# Designing a minibinder for a Mesotoga HEPN protein

The surface to be covered is a mostly helical face of the pEK499-p136 HEPN domain-containing protein from unclassified Mesotoga. It mixes aromatic and aliphatic side chains with polar and charged ones, and includes some neighbouring loops. All structures and binding effects described here are computed predictions, not experimental findings.

Target sequence: MEYRKFPIEFVERTKHLLECYEGDFEVTNLINCLLGLIILPFEFASSKHTRDFWNNMSLEEVKKRTKYELLTGSEDSIENAHDLVRLIRNAFAHASVKTTSIKGEIESVIILGRASRRSQRRLEIRLSIQGLKELALMIADYYLSQRS

Starting binder: NDDDDDDDDEEKLKSWFKIAKIQYAEALEIFEEAKASSKKNGNSEEILKLFKEQLSDYEEILKQFAKKLFS

The predicted pose of the binder on its target:
Amino acid sequence: MEYRKFPIEFVERTKHLLECYEGDFEVTNLINCLLGLIILPFEFASSKHTRDFWNNMSLEEVKKRTKYELLTGSEDSIENAHDLVRLIRNAFAHASVKTTSIKGEIESVIILGRASRRSQRRLEIRLSIQGLKELALMIADYYLSQRS
Amino acid sequence: NDDDDDDDDEEKLKSWFKIAKIQYAEALEIFEEAKASSKKNGNSEEILKLFKEQLSDYEEILKQFAKKLFS
């Protein structure tokens, strides 16, 4: 039972840090918080429940709020929120993430990968810092809304 | 790459463990920098406490992953 309470407290704490931390490492904190939120559903659910967990998260709302930009690849490569979360997780695990900067300030993050292991085409998406923050907040709120 | 949610749970756990180790290292760096710069940036004791508690969370997560993978 500690695990069920722990994931909720972790998500709440992580959301609070996303909303409240302002400092020289704001972008690094944002990325770390996002990754924490992505890991928790996989840690506390079976593979089948993991896919079911993401089923009710609207990709259309994600597109609207984050305004993520497809730089390379086909829109068909991201069909649902699970696809997007998987892409981000895999890119970080393989160190396939780049940043862009303006005047020494990080402006966006570029996620590099492939839609699936069968694809030979690169898939690249860009998220502004604000878009990345919106994504992290959406994931946190989604997780908390699924709490019974 | 583990694109299939029906993949071997051990392979998924290894991937999560790798990510969790990276997260712990980043969280530690953030906490130390936030602590060092608290005077300049105005970070409250509450924010520093939240980072410290987050580090404790990641330590526990890493212990649980290690138990599942290496016990």

The 71-residue binder begins as the current lead, with no reliable placement on the target. Substitutions always refer to binder residues.

## Trial 1

Problem: What does E46D/I61K do in the second helix?

Solution: The pair comes out behind in the prediction. It shortens an acid and replaces a hydrophobic side chain with a charged one, but neither version docks reliably, so contacts cannot explain the result.

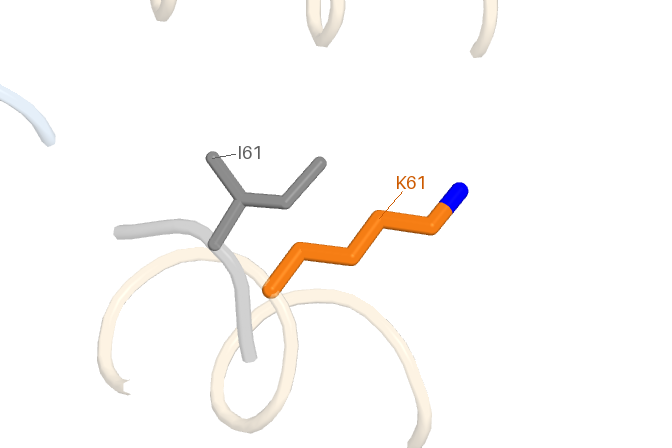
I61K, with the old binder overlaid on the new pose and no target residue near enough to draw; close-ups show old side chains in gray, new ones in orange and target residues in blue. Each close-up shows one of several predicted models, with close polar atoms joined by dashes; the discussion ignores those that don't recur across predictions.

## Trial 2

Problem: How does D2Y, in the acidic N-terminal loop, fare?

Solution: It is predicted to weaken binding. An aromatic ring replaces a negative charge, and the placement remains uncertain.

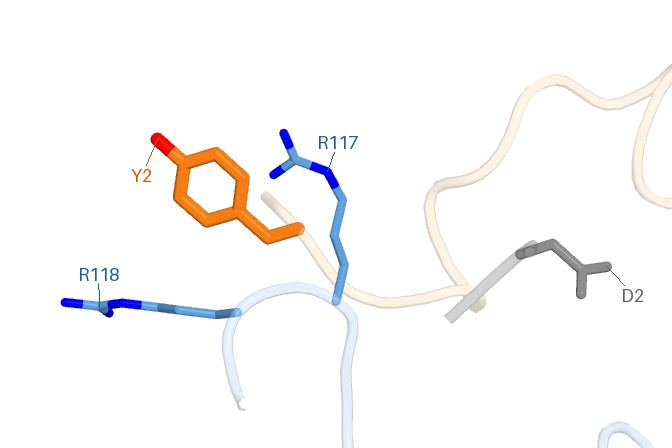
D2Y with target R117 and R118, the old binder overlaid on the new pose.

## Trial 3

Problem: What follows from Q23F in the first helix?

Solution: The variant is expected to be a weaker binder. Phenylalanine adds bulk and removes an amide, but there is no trustworthy pose to interpret.

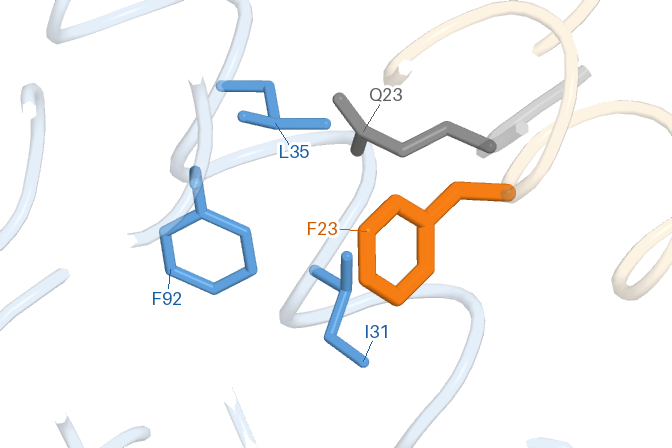
Q23F with target I31, L35 and F92, the old binder overlaid on the new pose.

## Trial 4

Problem: What happens with D5I/E53K, in the loop and second helix?

Solution: The prediction puts it behind. Both substitutions make the binder less negative, without settling where it sits.

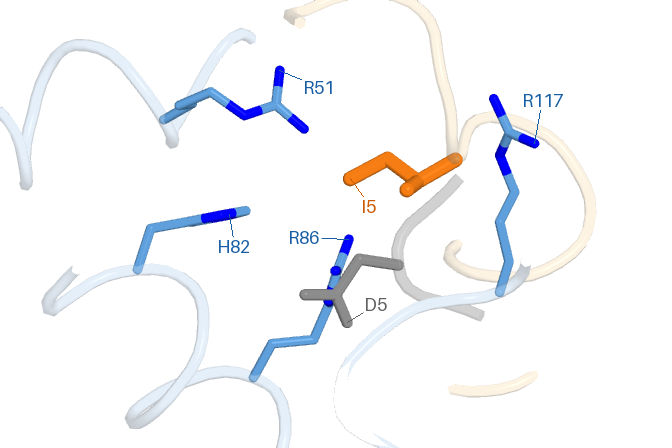
D5I with target R51, H82, R86 and R117, the old binder overlaid on the new pose.

## Trial 5

Problem: How does D5T/E33H, in the loop and first helix, compare?

Solution: Predicted binding is about the same. Exchanging these acids for polar residues leaves the pose unresolved, and the starting design remains the current lead.

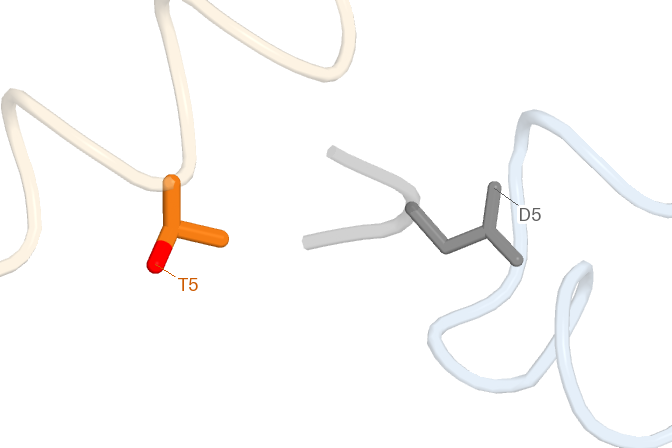
D5T, the old binder overlaid on the new pose, with no target residue near enough to draw.

## Trial 6

Problem: What does I47F do in the second helix?

Solution: It is predicted to weaken binding. The side chain stays hydrophobic and grows larger, but no dependable contacts reveal why it fares worse.

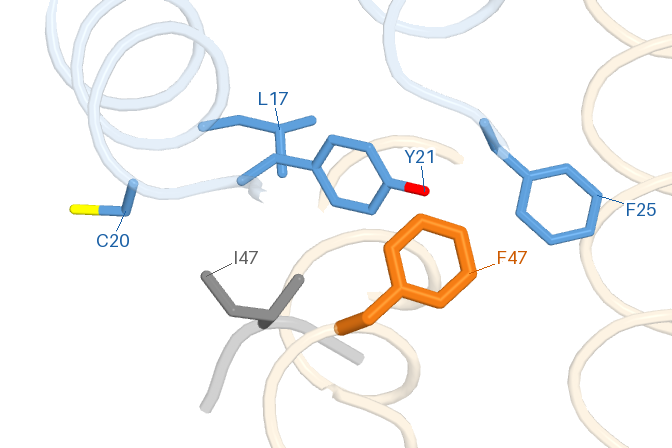
I47F with target L17, C20, Y21 and F25.

## Trial 7

Problem: What is the effect of D57S, further along that helix?

Solution: It comes out ahead in the prediction and becomes the current lead. The binder now has a credible pose, in which S57 lies against target F6 and F10 and hydrogen-bonds to target R13. A small, neutral hydroxyl probably suits this spot because it can engage arginine without burying a charge beside aromatic rings.

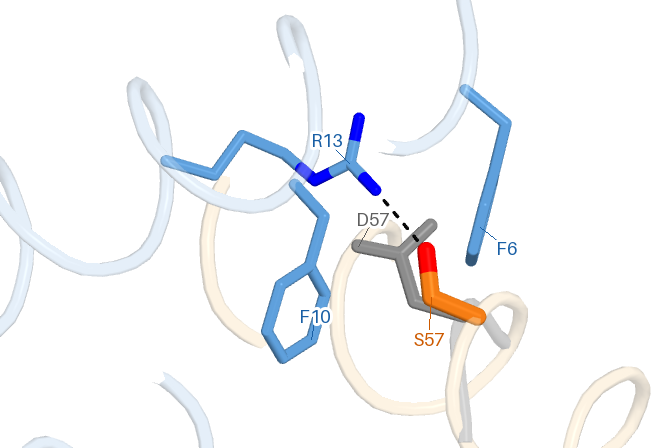
D57S with target F6, F10 and R13.

## Trial 8

Problem: How does Q23L fare in the first helix?

Solution: This variant is expected to be a weaker binder. Q23 touches target N32 and L35 and hydrogen-bonds with N32, including its backbone. With leucine the pose becomes uncertain. Losing the amide may matter in this particular design.

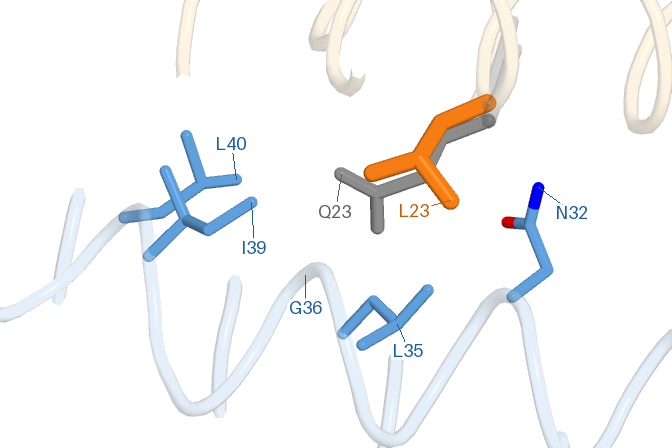
Q23L with target N32, L35, G36, I39 and L40.

## Trial 9

Problem: What does E29M/I47L, one substitution in each helix, do?

Solution: The pair is predicted to strengthen binding and is carried forward. M29 rests on target F25, as E29 did, but without a charge beside the ring. L47 keeps the contact with target C20 and also reaches Y21. Either change could account for the gain.

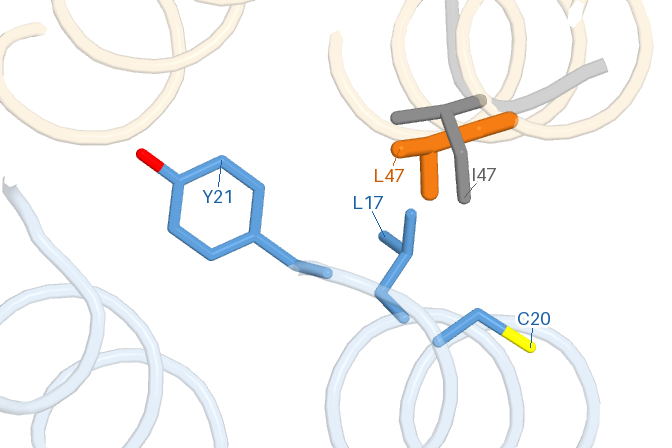
I47L with target L17, C20 and Y21.

## Trial 10

Problem: What follows from E33L in the first helix?

Solution: It comes out far behind in the prediction, and the pose is no longer dependable. E33 hydrogen-bonds to target Y21 and touches F25, though it lies near the like-charged D24. Leucine removes that repulsion but cannot make the hydrogen bond, which suggests the polar contact matters more.

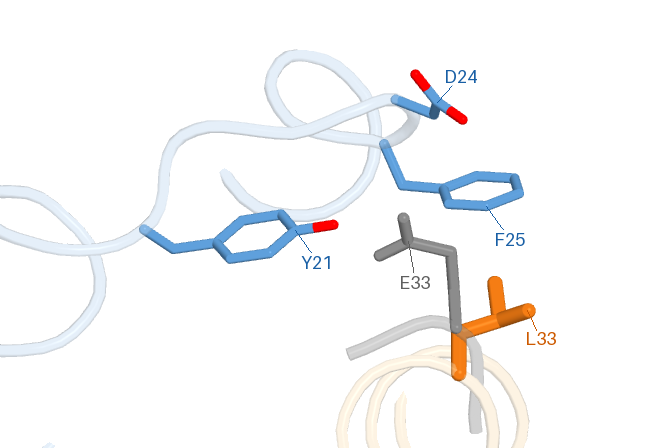
E33L with target Y21, D24 and F25.

## Trial 11

Problem: How does W16N, earlier in that helix, compare?

Solution: It is expected to be a stronger binder and becomes the current lead. W16 leans on target I39 and R89. N16 retains the I39 contact and hydrogen-bonds to target E43 and R89, while binder S15 also bonds to R89. A compact amide, both donor and acceptor, seems better suited to these opposite charges than a large ring.

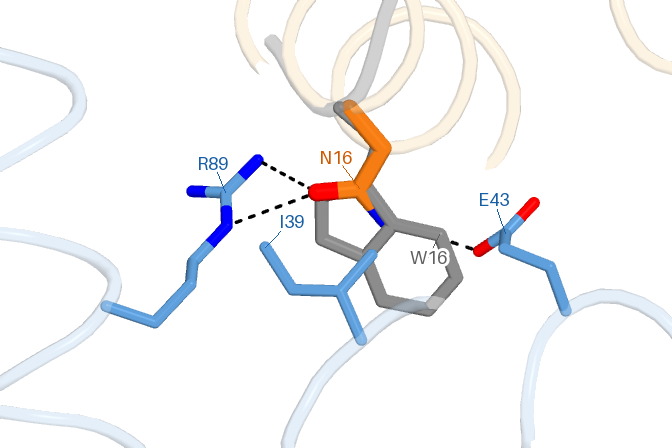
W16N with target I39, E43 and R89.

## Trial 12

Problem: What does E60M do in the second helix?

Solution: Predicted binding is essentially unchanged, so the current lead stays. E60 only grazes target M1, whereas M60 meets F6 and F44. Other gains include a salt bridge from binder E53 to target R13. However, binder N16 loses its bond to target E43, L47 leaves Y21, and I61 leaves F6. These shifts may cancel out.

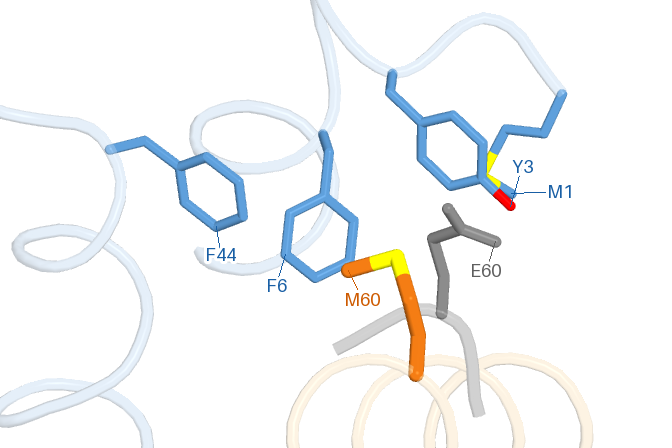
E60M with target M1, Y3, F6 and F44.

## Trial 13

Problem: What happens with N16Y/F65R, one in each helix?

Solution: The pair is predicted to weaken binding greatly. Y16 still touches target I39 and bonds to R89, but not to E43. R65 forms a salt bridge with E43, giving up the packing of F65 against L40 and E43. Binder S15, Q23 and I61 also lose contacts. The salt bridge apparently cannot compensate, though neither substitution can be blamed alone.

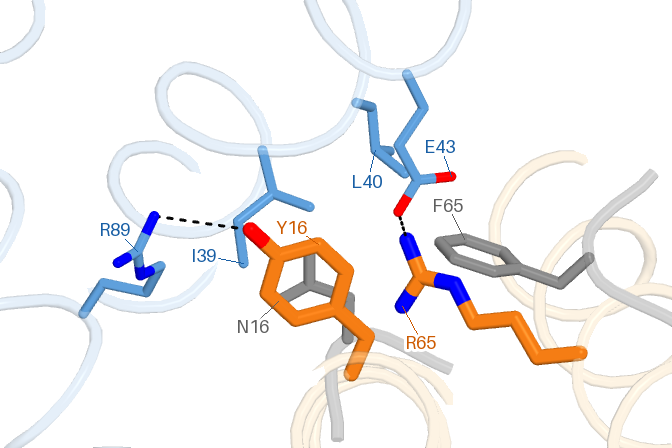
N16Y/F65R with target I39, L40, E43 and R89.

## Trial 14

Problem: How does Q23L/L50I, again spanning both helices, fare?

Solution: The prediction puts it ahead, and both substitutions are kept. L23 loses the bond to the backbone of target N32, but keeps its own backbone bond to N32 and its packing against N32 and L35. Binder E26 gains a bond to N32. Where L50 touched only target L17, I50 also reaches R13 and H16.

Q23L alone fell behind in trial 8. The broader reach of I50 may outweigh a cost, or the intervening substitutions may make leucine acceptable.

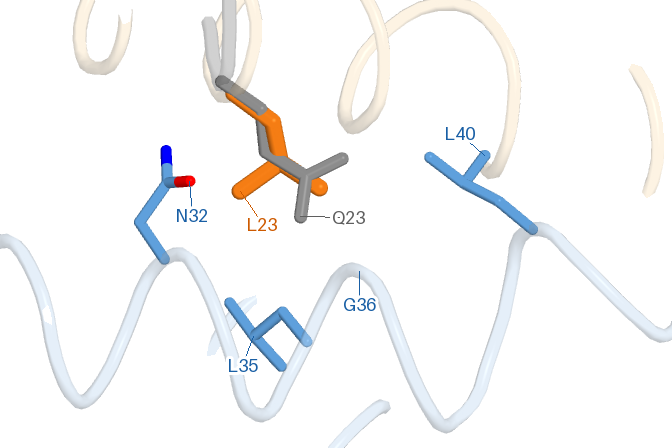
Q23L with target N32, L35, G36 and L40.

## Trial 15

Problem: What is the effect of A20V/Q54L, in the first and second helices?

Solution: This design is expected to be a weaker binder. V20 meets target L40 more fully than alanine does. L54, however, only packs against target F10 and R13, losing glutamine's hydrogen bonds to R13, T14 and the F10 backbone, and its L17 contact. Binder E53 gains a salt bridge to R13, while E26 and L47 lose contacts. The missing Q54 network is a plausible cause, but it is not tested alone.

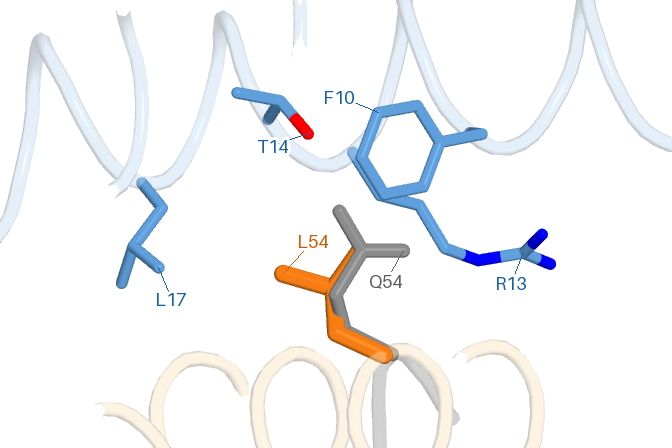
Q54L with target F10, R13, T14 and L17.

## Trial 16

Problem: What does K21Q/E46K, one in each helix, do?

Solution: It comes out level in the prediction and is not kept. Binder position 21 has no consistent target contact with either residue. K46 touches target H16, while E46 has no stable partner. Both positions appear peripheral.

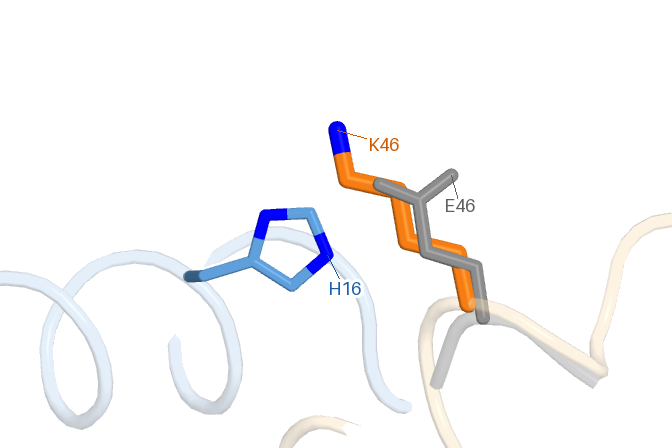
E46K with target H16.

## Trial 17

Problem: How does E26N/Q64R, in the first and second helices, compare?

Solution: Predicted binding hardly changes, and the current lead stays. Like E26, N26 touches target T28 and bonds to N32, now also packing against it. R64 rests on target F44 as Q64 did. Elsewhere, binder S15 and N16 lose their hydrogen bonds, I19 gains target L35, and K12 approaches the like-charged R89. The contacts do not clearly explain the even result.

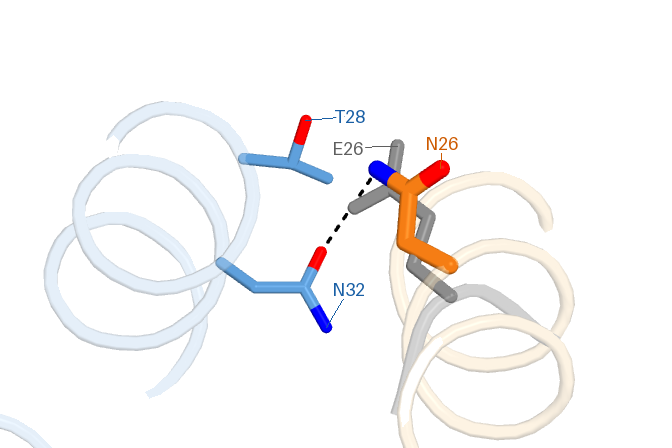
E26N with target T28 and N32.

## What the target wants from a binder

The best design comes from trial 14 and carries W16N/Q23L/E29M/I47L/L50I/D57S. It comes out far ahead of the start in the prediction, with a confidently modelled interface.

Final binder: NDDDDDDDDEEKLKSNFKIAKILYAEALMIFEEAKASSKKNGNSEELLKIFKEQLSSYEEILKQFAKKLFS

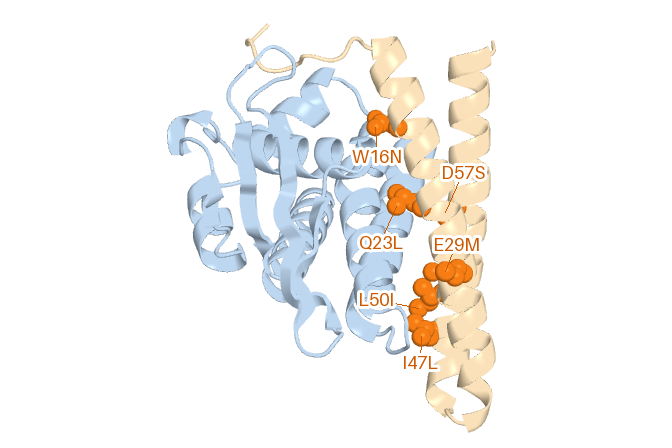
The final complex, with the target pale blue, the binder pale orange and side chains that differ from the start as orange spheres.

The predictions favor hydrophobic packing on both helices. Binder I19 and L23 cover target I39, A93 and L35. M29, I30, A34, L47, I50 and F51 cover the region around target L17, C20, Y21 and F25. Y58, I61 and F65 cover target F6, F10 and L40.

They also favor well-placed polar groups. Single substitutions support a small neutral residue at binder 57 beside target R13, a compact amide at 16 between target E43 and R89, and a hydrogen-bonding glutamate at 33 for target Y21. Glutamine at 54 is supported less directly, by a paired change.

The predictions argue against aspartate at binder 57, leucine at 33 and, less certainly, bulky aromatics at 16, 23 or 47, leucine at 54 and arginine at 65. Added contacts at peripheral positions such as 46 and 60 bring no clear predicted benefit.